# A nanobody against a Hyphomicrobiales response regulator

The target was a response regulator transcription factor from Hyphomicrobiales, possibly a single domain of it: MTEGRIVHIIEDDAGVRESLALLLQSAGWTTRLYASAREFLDSEPSGEGCVVSDVRMPGMAGLDLLEEMKKRHIRLPAILMTAYGDVP

The starting binder was a nanobody: EVQLVESGGGLVQAGGSLRLSCAASGFTDGNNLRYWYRQAPGKEREWVAAIGENVPAAYADSVKGRFTISRDNSKNTVYLQMNSLKPEDTAVYYCNVMDLGSTPGNDRYWGQGTQVTVSS

The predicted pose of the binder on its target:
Amino acid sequence: MTEGRIVHIIEDDAGVRESLALLLQSAGWTTRLYASAREFLDSEPSGEGCVVSDVRMPGMAGLDLLEEMKKRHIRLPAILMTAYGDVP
Amino acid sequence: EVQLVESGGGLVQAGGSLRLSCAASGFTDGNNLRYWYRQAPGKEREWVAAIGENVPAAYADSVKGRFTISRDNSKNTVYLQMNSLKPEDTAVYYCNVMDLGSTPGNDRYWGQGTQVTVSS
């Protein structure tokens, strides 16, 4: 497992959140898990890693999260998931 | 098209065991995540277990040590072995698949569910 390769996983469905964590860990990533965008933002994340977030979540979702990260000067690359691996 | 059929539910006394099966058809390949969820009357659906092709099994805390998920790729079937059943496990159990393979925009499929009732 490579240090400093952190993926912040933001997903409200526990099954998807846990299975994605295990998938990414098997590929050598360190994962941090959040059930909501608010939980992620409240953790005051550092500038390390990247963010993988479900585009459709209750509350703050997708593009709203990206705008809030910009306002808070959280400079992490972010990938918004649709239902099917739409990864930039 | 993907189709999922659950079976193996029934009535069992507390402390007993059941094995659920989820037979699937219509996949384009074997690269998928397989899940069990359950829903008790009047409650929200909750996740129970997950397994992938090369991804270790994961479980909700409420079932760890009692339930085991497994898959048989030759039969395209996922199983949930449920031991030490409690009345709190009473629910309709649904299998679900997240297809990581080929169909953009349509990545999760649900079965119709199988009833598990645990009597005290």

Residues are numbered sequentially along each chain, without an antibody scheme. Every structure and outcome below was computed, and none was confirmed by experiment.

The site lay along a target helix and the loop residue before it, Asp13. The binder's Tyr35, in CDR1, covered Gly15, Val16 and Ser19 and hydrogen-bonded to that serine. From the framework, Tyr37 hydrogen-bonded to Asp13, and Trp47 lay against Ala14, Gly15 and Glu18. Val55 of CDR2 met Leu22 and Leu23. In CDR3, Met98 rested on Val16, and Arg108 formed a salt bridge with Asp13. Every swap below refers to a binder residue, and its contact partners are the target's.

## CDR1 and CDR3

The first variant changed Leu33 to Phe in CDR1 and Asn106 to Tyr in CDR3. The leucine had only grazed Ser19, and the asparagine had no steady partner. With both swaps applied, predicted binding was enhanced, and this became the current lead. Phe33 packed on Ser19 and Leu23. Tyr106 hydrogen-bonded to Asp54 and lay along the target's strand at Met81, Thr82 and Ala83. Its backbone paired with those of Thr82 and Tyr84, and the backbone of Arg108 also bonded to Tyr84. The binder probably profited from gripping both helix and strand, though the swaps' shares could not be separated.

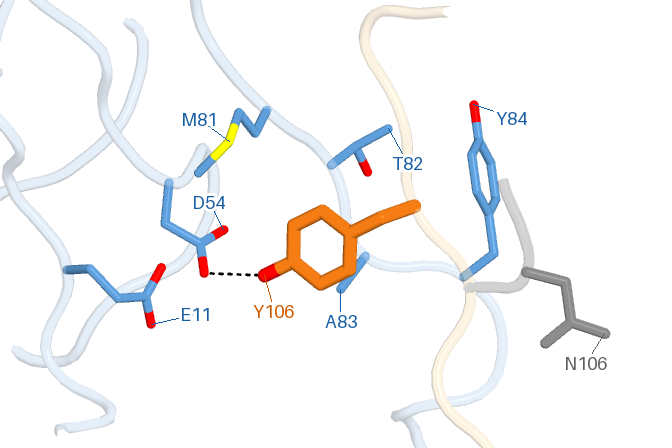
Asn106 to Tyr near the target's Asp54 and Met81 to Tyr84, with the old binder laid onto the new pose (old side chain gray, new one orange, target residues blue). Here and below, any dashes link polar atoms that lie close in one sampled model; the text follows the consensus of the predictions, so the two can differ.

Pro104 to Ala replaced a CDR3 residue that brushed Leu80, Met81 and Thr82. Checked in silico, it looked like a wash and was set aside. Alanine skimmed the same stretch plus Ile79, suggesting that the proline ring contributed little.

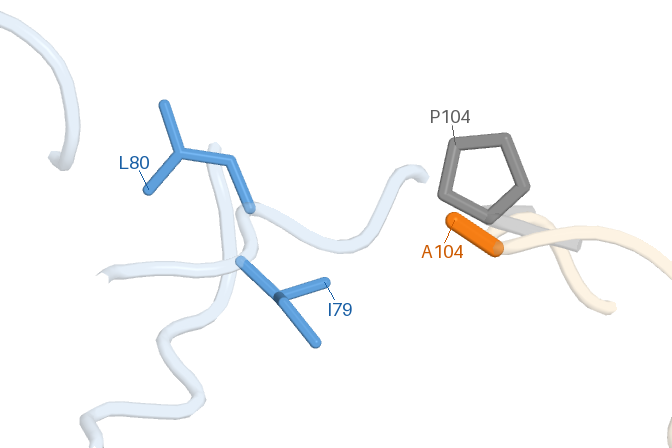
Pro104 to Ala beside the target's Ile79 and Leu80.

Phe33 to Lys and Tyr35 to Leu altered the rings that covered Gly15, Ser19 and Leu23. The computed verdict was weaker binding than the current lead's. Lys33 kept Ser19 but lost Leu23, while Leu35 held only Gly15, with no hydrogen bond. New packing of Met98 on Leu20 and Tyr106 on Val16 did not compensate. A charged side chain was plausibly a poor cover for Leu23, but either swap could have been responsible.

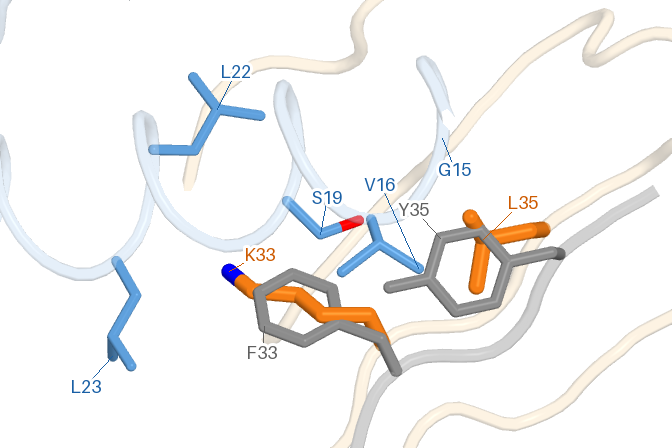
Tyr35 to Leu and Phe33 to Lys facing the target's Gly15, Val16, Ser19, Leu22 and Leu23.

Another variant combined Phe33 to Asn, Tyr35 to His, Met98 to Trp and Tyr106 to Trp. The first three sites had gripped the helix, and the fourth the strand and Asp54. With these applied, predicted binding was greatly reduced. The complex could not be modelled reliably, so smaller polar groups in CDR1 and crowding by the tryptophans remained only possible causes.

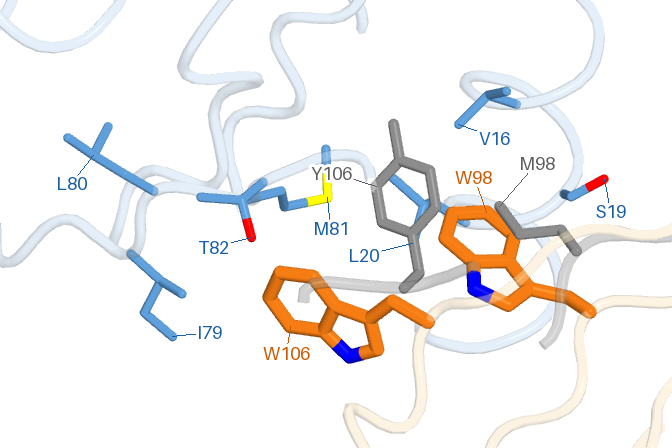
Tyr106 to Trp and Met98 to Trp near the target's Val16, Ser19, Leu20 and Ile79 to Thr82.

Phe33 to Tyr came with Ala58 to Met in CDR2, Pro104 to Ala and Tyr106 to Val. Phe33 and Tyr106 had been anchors on helix and strand, whereas Ala58 had just reached Leu22 and Pro104 had skimmed the strand. In silico, this looked like a downgrade, and the binder's placement became uncertain. Valine could not supply tyrosine's hydrogen bond to Asp54, which offered one possible reason.

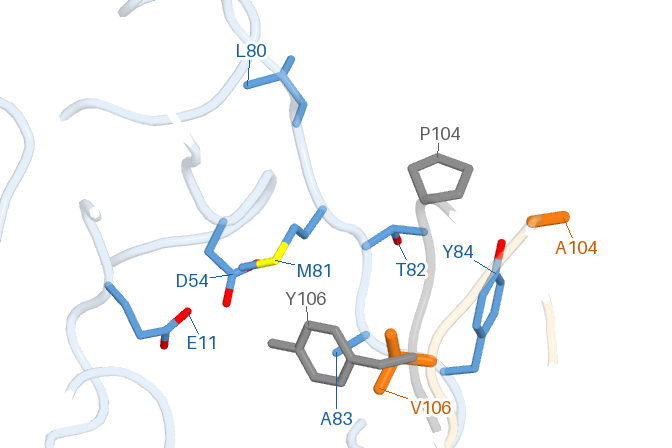
Tyr106 to Val and Pro104 to Ala, laid onto the earlier design's pose, near the target's Asp54 and Leu80 to Tyr84.

## The rim, from Leu22 to Tyr84

Asn31 to Ile in CDR1 and Pro56 to Arg in CDR2 were joined by Pro104 to Ala and Asp107 to Arg in CDR3. Asn31 had no regular contact, and the others lightly touched Leu22, the strand and Tyr84, respectively. Predicted binding improved, and all four swaps entered the current lead. Arg56 packed on Leu22 and Arg107 on Tyr84, while Ile31 grazed Leu23 and Ala104 grazed Thr82. Arg108 lost its backbone bond to Tyr84. Arginine's long stem can cover nonpolar surface, and its charge may have suited this acidic target. The alanine, neutral by itself earlier, was an unlikely source of the gain.

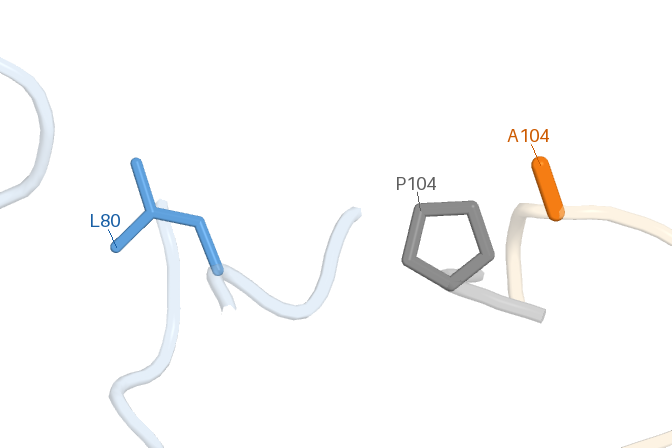
Pro104 to Ala next to the target's Leu80.

Val55 to Pro changed a CDR2 residue that packed on Leu22. With it applied, modelled binding was maintained, and the current lead stayed. Proline made no lasting contact, so the valine's packing had apparently been dispensable.

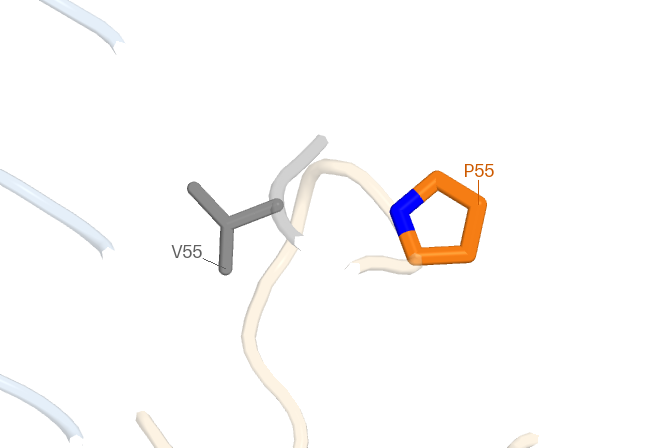
Val55 to Pro, with the old binder laid onto the new pose and no target residue close enough to draw.

## The helix at Ser19 and the strand at Thr82

Tyr35 to Leu was then tried alone, replacing the ring that lay on Gly15 and Ser19 and hydrogen-bonded to the serine. The computation showed an upgrade, making this the current lead. Leu35 packed only on Gly15, and Val55 left Leu22. However, Phe33 gained Leu22, Met98 gained Leu20 and Tyr106 gained Val16. The smaller residue may have let its neighbors settle closer, repaying the lost hydrogen bond. This also made Lys33 the likelier culprit in the earlier pairing, although the background had since changed.

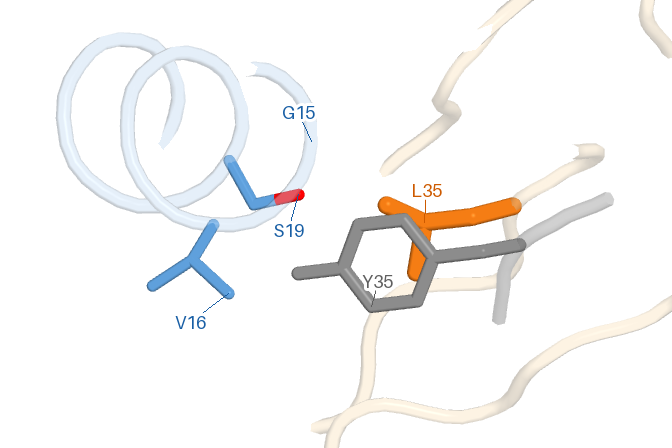
Tyr35 to Leu opposite the target's Gly15, Val16 and Ser19.

Gly105 to Arg added a long side chain where CDR3 brushed Thr82 and Tyr84. Predicted binding was essentially unchanged, and the swap was not kept. Arginine touched the same residues just as lightly, apparently finding nothing firm to hold in this setting.

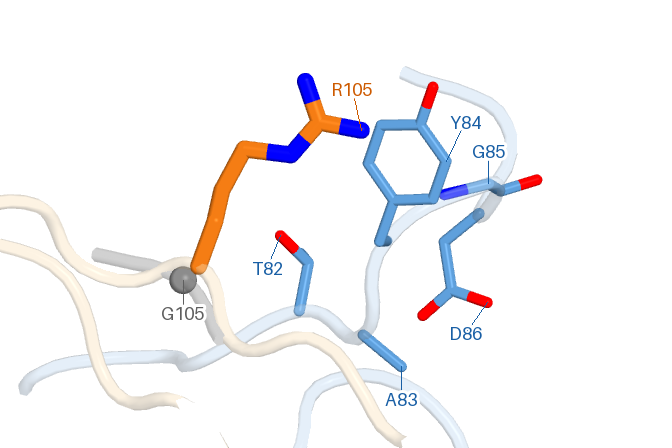
Gly105 to Arg alongside the target's Thr82 to Asp86.

Leu100 to Glu, Tyr106 to Phe and Arg108 to Pro all fell in CDR3. Leu100 had grazed Leu20 and Leu23, Tyr106 had held Asp54, Val16 and the strand, and Arg108 had bridged to Asp13 and packed on Val16. With these applied, predicted binding fell sharply. Glu100 found no partner, Phe106 kept only a backbone bond to Thr82, and Pro108 rested on Tyr84. Phe33 lost Leu22, Met98 lost Leu20, and Ala104 lost a backbone bond it had formed with Thr82. Removing the hydroxyl and the charge that engaged the target's aspartates probably loosened the whole loop.

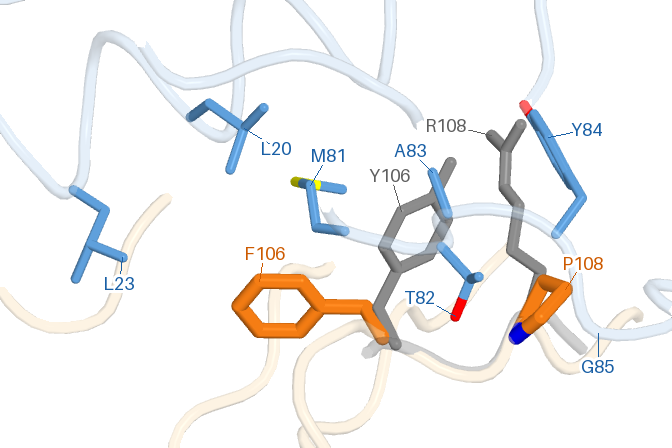
Tyr106 to Phe and Arg108 to Pro near the target's Leu20, Leu23 and Met81 to Gly85.

Arg56 to Gln and Ala104 to Val changed a residue that now skimmed Leu22, Gln25 and Ser26 and one whose backbone bonded to Thr82. In silico, the pair made no real difference and was dropped. Gln56 still brushed Leu22 and Ser26, Val104 lay loosely along Ile79 to Thr82 without the bond, and Tyr106 stopped packing on Thr82. The contacts did not explain why these losses cost so little.

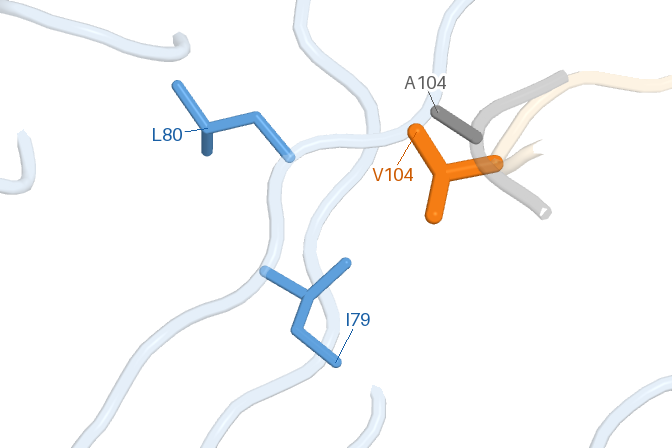
Ala104 to Val beside the target's Ile79 and Leu80.

## CDR2 and the leucine patch

Leu35 to Tyr was combined with Gly52 to Ile in CDR2 and Gly105 to Arg. The leucine had packed on Gly15, while Gly52 had barely reached Leu22 and Gly105 had brushed Thr82 and Tyr84. The prediction was for stronger binding, and the variant became the current lead.

Ile52 spread across Ser19, Leu22 and Leu23. Tyr35 covered Gly15, Val16 and Ser19 with its hydrogen bond restored, and Arg105 packed on Tyr84. Phe33 moved from Leu22 to Leu20, Ala104 gained Met81 and Tyr106 packed on Asp54, while Ile31 left Leu23 and Met98 left Leu20. Filling the space beside the target's leucines with isoleucine was the likeliest benefit, since Arg105 alone had been neutral and Tyr35 had earlier trailed leucine. The swaps may nevertheless have depended on one another.

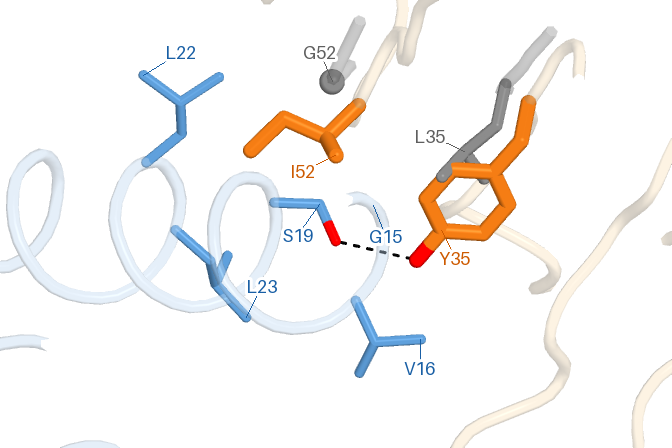
Leu35 to Tyr and Gly52 to Ile against the target's Gly15, Val16, Ser19, Leu22 and Leu23.

Phe33 to Ile came with Arg34 to Met in CDR1 and Glu53 to Ile in CDR2. Phe33 had covered Ser19, Leu20 and Leu23, Arg34 had no steady partner, and Glu53 had grazed Leu23 and Ser26. With these applied, modelled binding was reduced. Ile33 retained only Ser19, and neither Met34 nor Ile53 engaged the target. Arg56 shifted from Ser26 to Leu22, and Ala104 lost Met81. Isoleucine, although hydrophobic, seemed too short to reach the leucines from position 33.

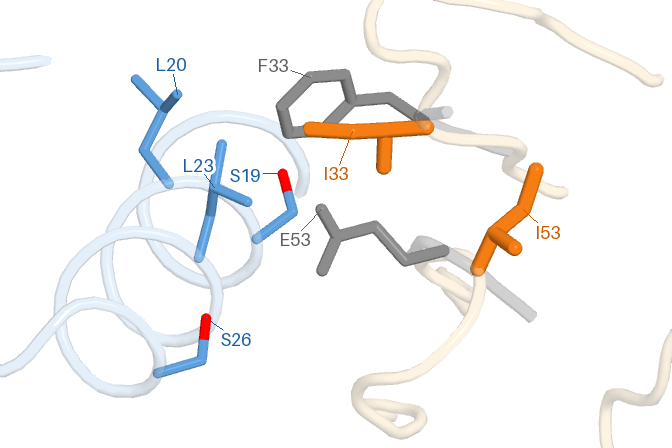
Phe33 to Ile and Glu53 to Ile near the target's Ser19, Leu20, Leu23 and Ser26.

## Across the three binding loops

Asp99 to Glu, Ser102 to Ala and Thr103 to Ser changed CDR3 residues that lacked stable target contacts. The computed result was a tie, and the current lead stood. The replacements were equally detached, as might be expected of conservative changes outside the contact surface.

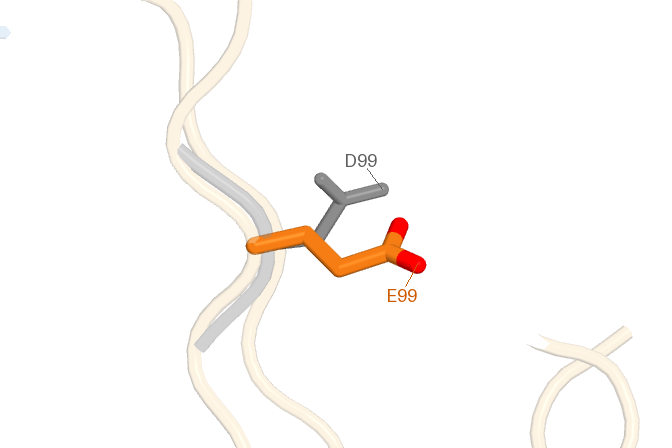
Asp99 to Glu, with no target residue near enough to be drawn.

Tyr35 to Ile, Arg56 to Ser, Ala58 to Thr and Arg105 to Lys spanned all three loops. Tyr35 had held Gly15, Val16 and Ser19, the arginines had packed on Ser26 and Tyr84, and Ala58 had skimmed Glu18 and Leu22. Predicted binding weakened. Ile35 kept only Gly15, Ser56 and Lys105 merely brushed Leu22 and Thr82, and Ile52 lost Ser19. Thr58 gained Glu18, Ile31 gained Leu23 and Tyr37 gained Gly15. Thinner coverage of Ser19 and Tyr84 perhaps outweighed these additions, though Leu35 had shown that the serine hydrogen bond was not always needed.

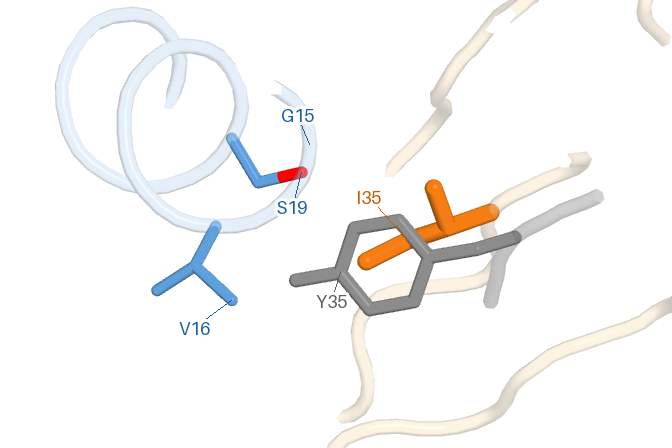
Tyr35 to Ile opposite the target's Gly15, Val16 and Ser19.

Ile52 to Leu and Ala58 to Ile reshaped CDR2, where Ile52 covered Ser19, Leu22 and Leu23 and Ala58 lightly touched Glu18 and Leu22. With both applied, binding was predicted to decline. Leu52 held only Leu23, while Ile58 packed on Glu18 and Ser19. Phe33 lost Leu20, Tyr35 lost Val16, and Arg56 traded Ser26 for Leu22. Leucine's different branching may have fitted less well, or the added bulk at 58 may have nudged the helix away.

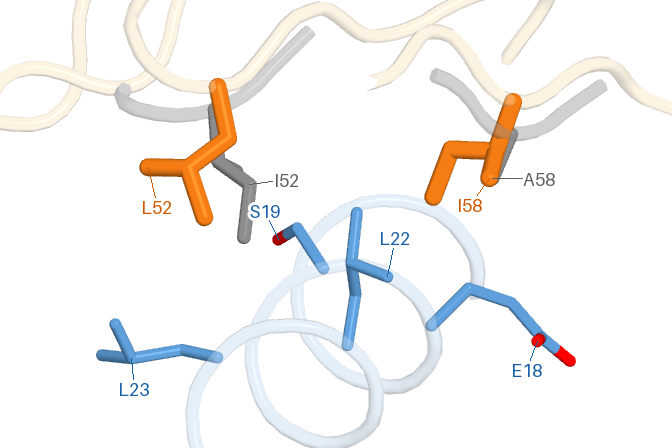
Ile52 to Leu and Ala58 to Ile along the target's Glu18, Ser19, Leu22 and Leu23.

Tyr35 to Val, Ala104 to Glu and Arg105 to Tyr replaced residues that had engaged the helix around Ser19, the strand at Met81 and Thr82, and Tyr84, respectively. In silico, this looked like a major downgrade. Val35 barely reached Gly15 and Ser19, Glu104 kept the backbone bond but lost Met81, and Tyr105 packed on Thr82 and Tyr84. Tyr106 and Arg108 gained Val16, but packing was lost between Phe33 and Leu20, Ile52 and Ser19, and Tyr106 and Asp54. Valine was probably too small, and glutamate may have been ill suited to the hydrophobic strand.

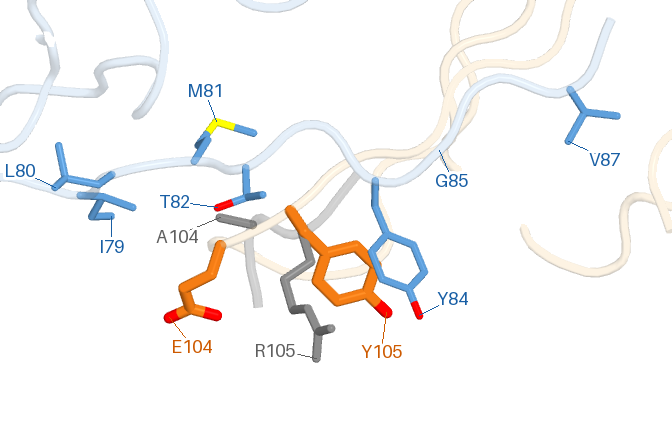
Ala104 to Glu and Arg105 to Tyr near the target's Ile79 to Thr82, Tyr84, Gly85 and Val87.

Tyr35 to Trp, Tyr106 to Arg and Arg107 to Gly altered the binder's holds on Ser19, on Asp54 and the strand, and on Tyr84. The computed call was much weaker binding, and no trustworthy arrangement emerged. Arginine at 106 might in principle have paired with Asp54, but nothing indicated that it could stand in for the tyrosine.

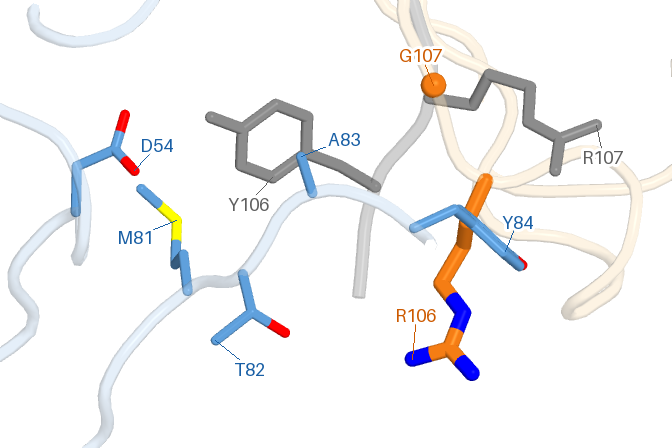
Tyr106 to Arg and Arg107 to Gly, laid onto the earlier design's pose, near the target's Asp54 and Met81 to Tyr84.

Phe33 to Tyr, Glu53 to Gly, Arg107 to Lys and Arg108 to Gln were made together. Phe33 had covered Ser19, Leu20 and Leu23, Glu53 had grazed the helix, Arg107 had packed on Tyr84, and Arg108 had paired with Asp13. With these applied, predicted binding dropped steeply, and the pose was unresolved. Glutamine could not form the salt bridge, and a hydroxyl at 33 may have sat poorly among leucines, but neither effect was isolated.

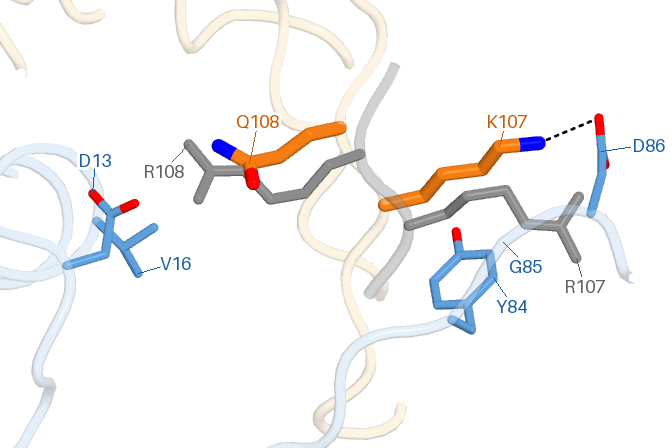
Arg107 to Lys and Arg108 to Gln near the target's Asp13, Val16 and Tyr84 to Asp86.

## The whole interface

The best design overall was the variant that introduced Ile52. It differed from the start by Asn31 to Ile, Leu33 to Phe, Gly52 to Ile, Pro56 to Arg, Pro104 to Ala, Gly105 to Arg, Asn106 to Tyr and Asp107 to Arg. Its interface was modelled with confidence, and its predicted binding was far better than the starting nanobody's.

Its sequence was: EVQLVESGGGLVQAGGSLRLSCAASGFTDGINFRYWYRQAPGKEREWVAAIIENVRAAYADSVKGRFTISRDNSKNTVYLQMNSLKPEDTAVYYCNVMDLGSTARYRRYWGQGTQVTVSS

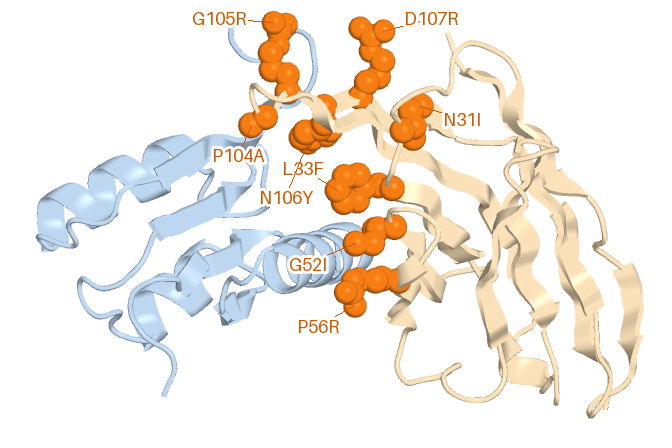
The final complex, with the target pale blue, the binder pale orange and the side chains that differ from the start as orange spheres.

On the target's helix, the predictions favored well-fitted hydrophobic cover of Ser19, Leu20, Leu22 and Leu23, supplied by the binder's Phe33 and Ile52. Position 35 took leucine or tyrosine, depending on its neighbors. Tyr37 and Trp47, never varied, and Met98 held the helix's start and the adjoining loop.

Along the strand, they favored a tyrosine at binder position 106, with its hydroxyl on Asp54 and its backbone paired with Thr82 and Tyr84. A small residue fitted at 104, arginines at 105 and 107 lay against Tyr84, and Arg108 answered the charge of Asp13. Binder positions 55, 99, 102 and 103 tolerated the swaps tried.

The predictions argued against replacing Phe33, Tyr106 or Arg108, and against valine, isoleucine, histidine or tryptophan at 35. They also disfavored larger residues at 58 and glutamate at 100 or 104. All these cautions came from combined swaps, so they applied more firmly to the combinations than to any single residue.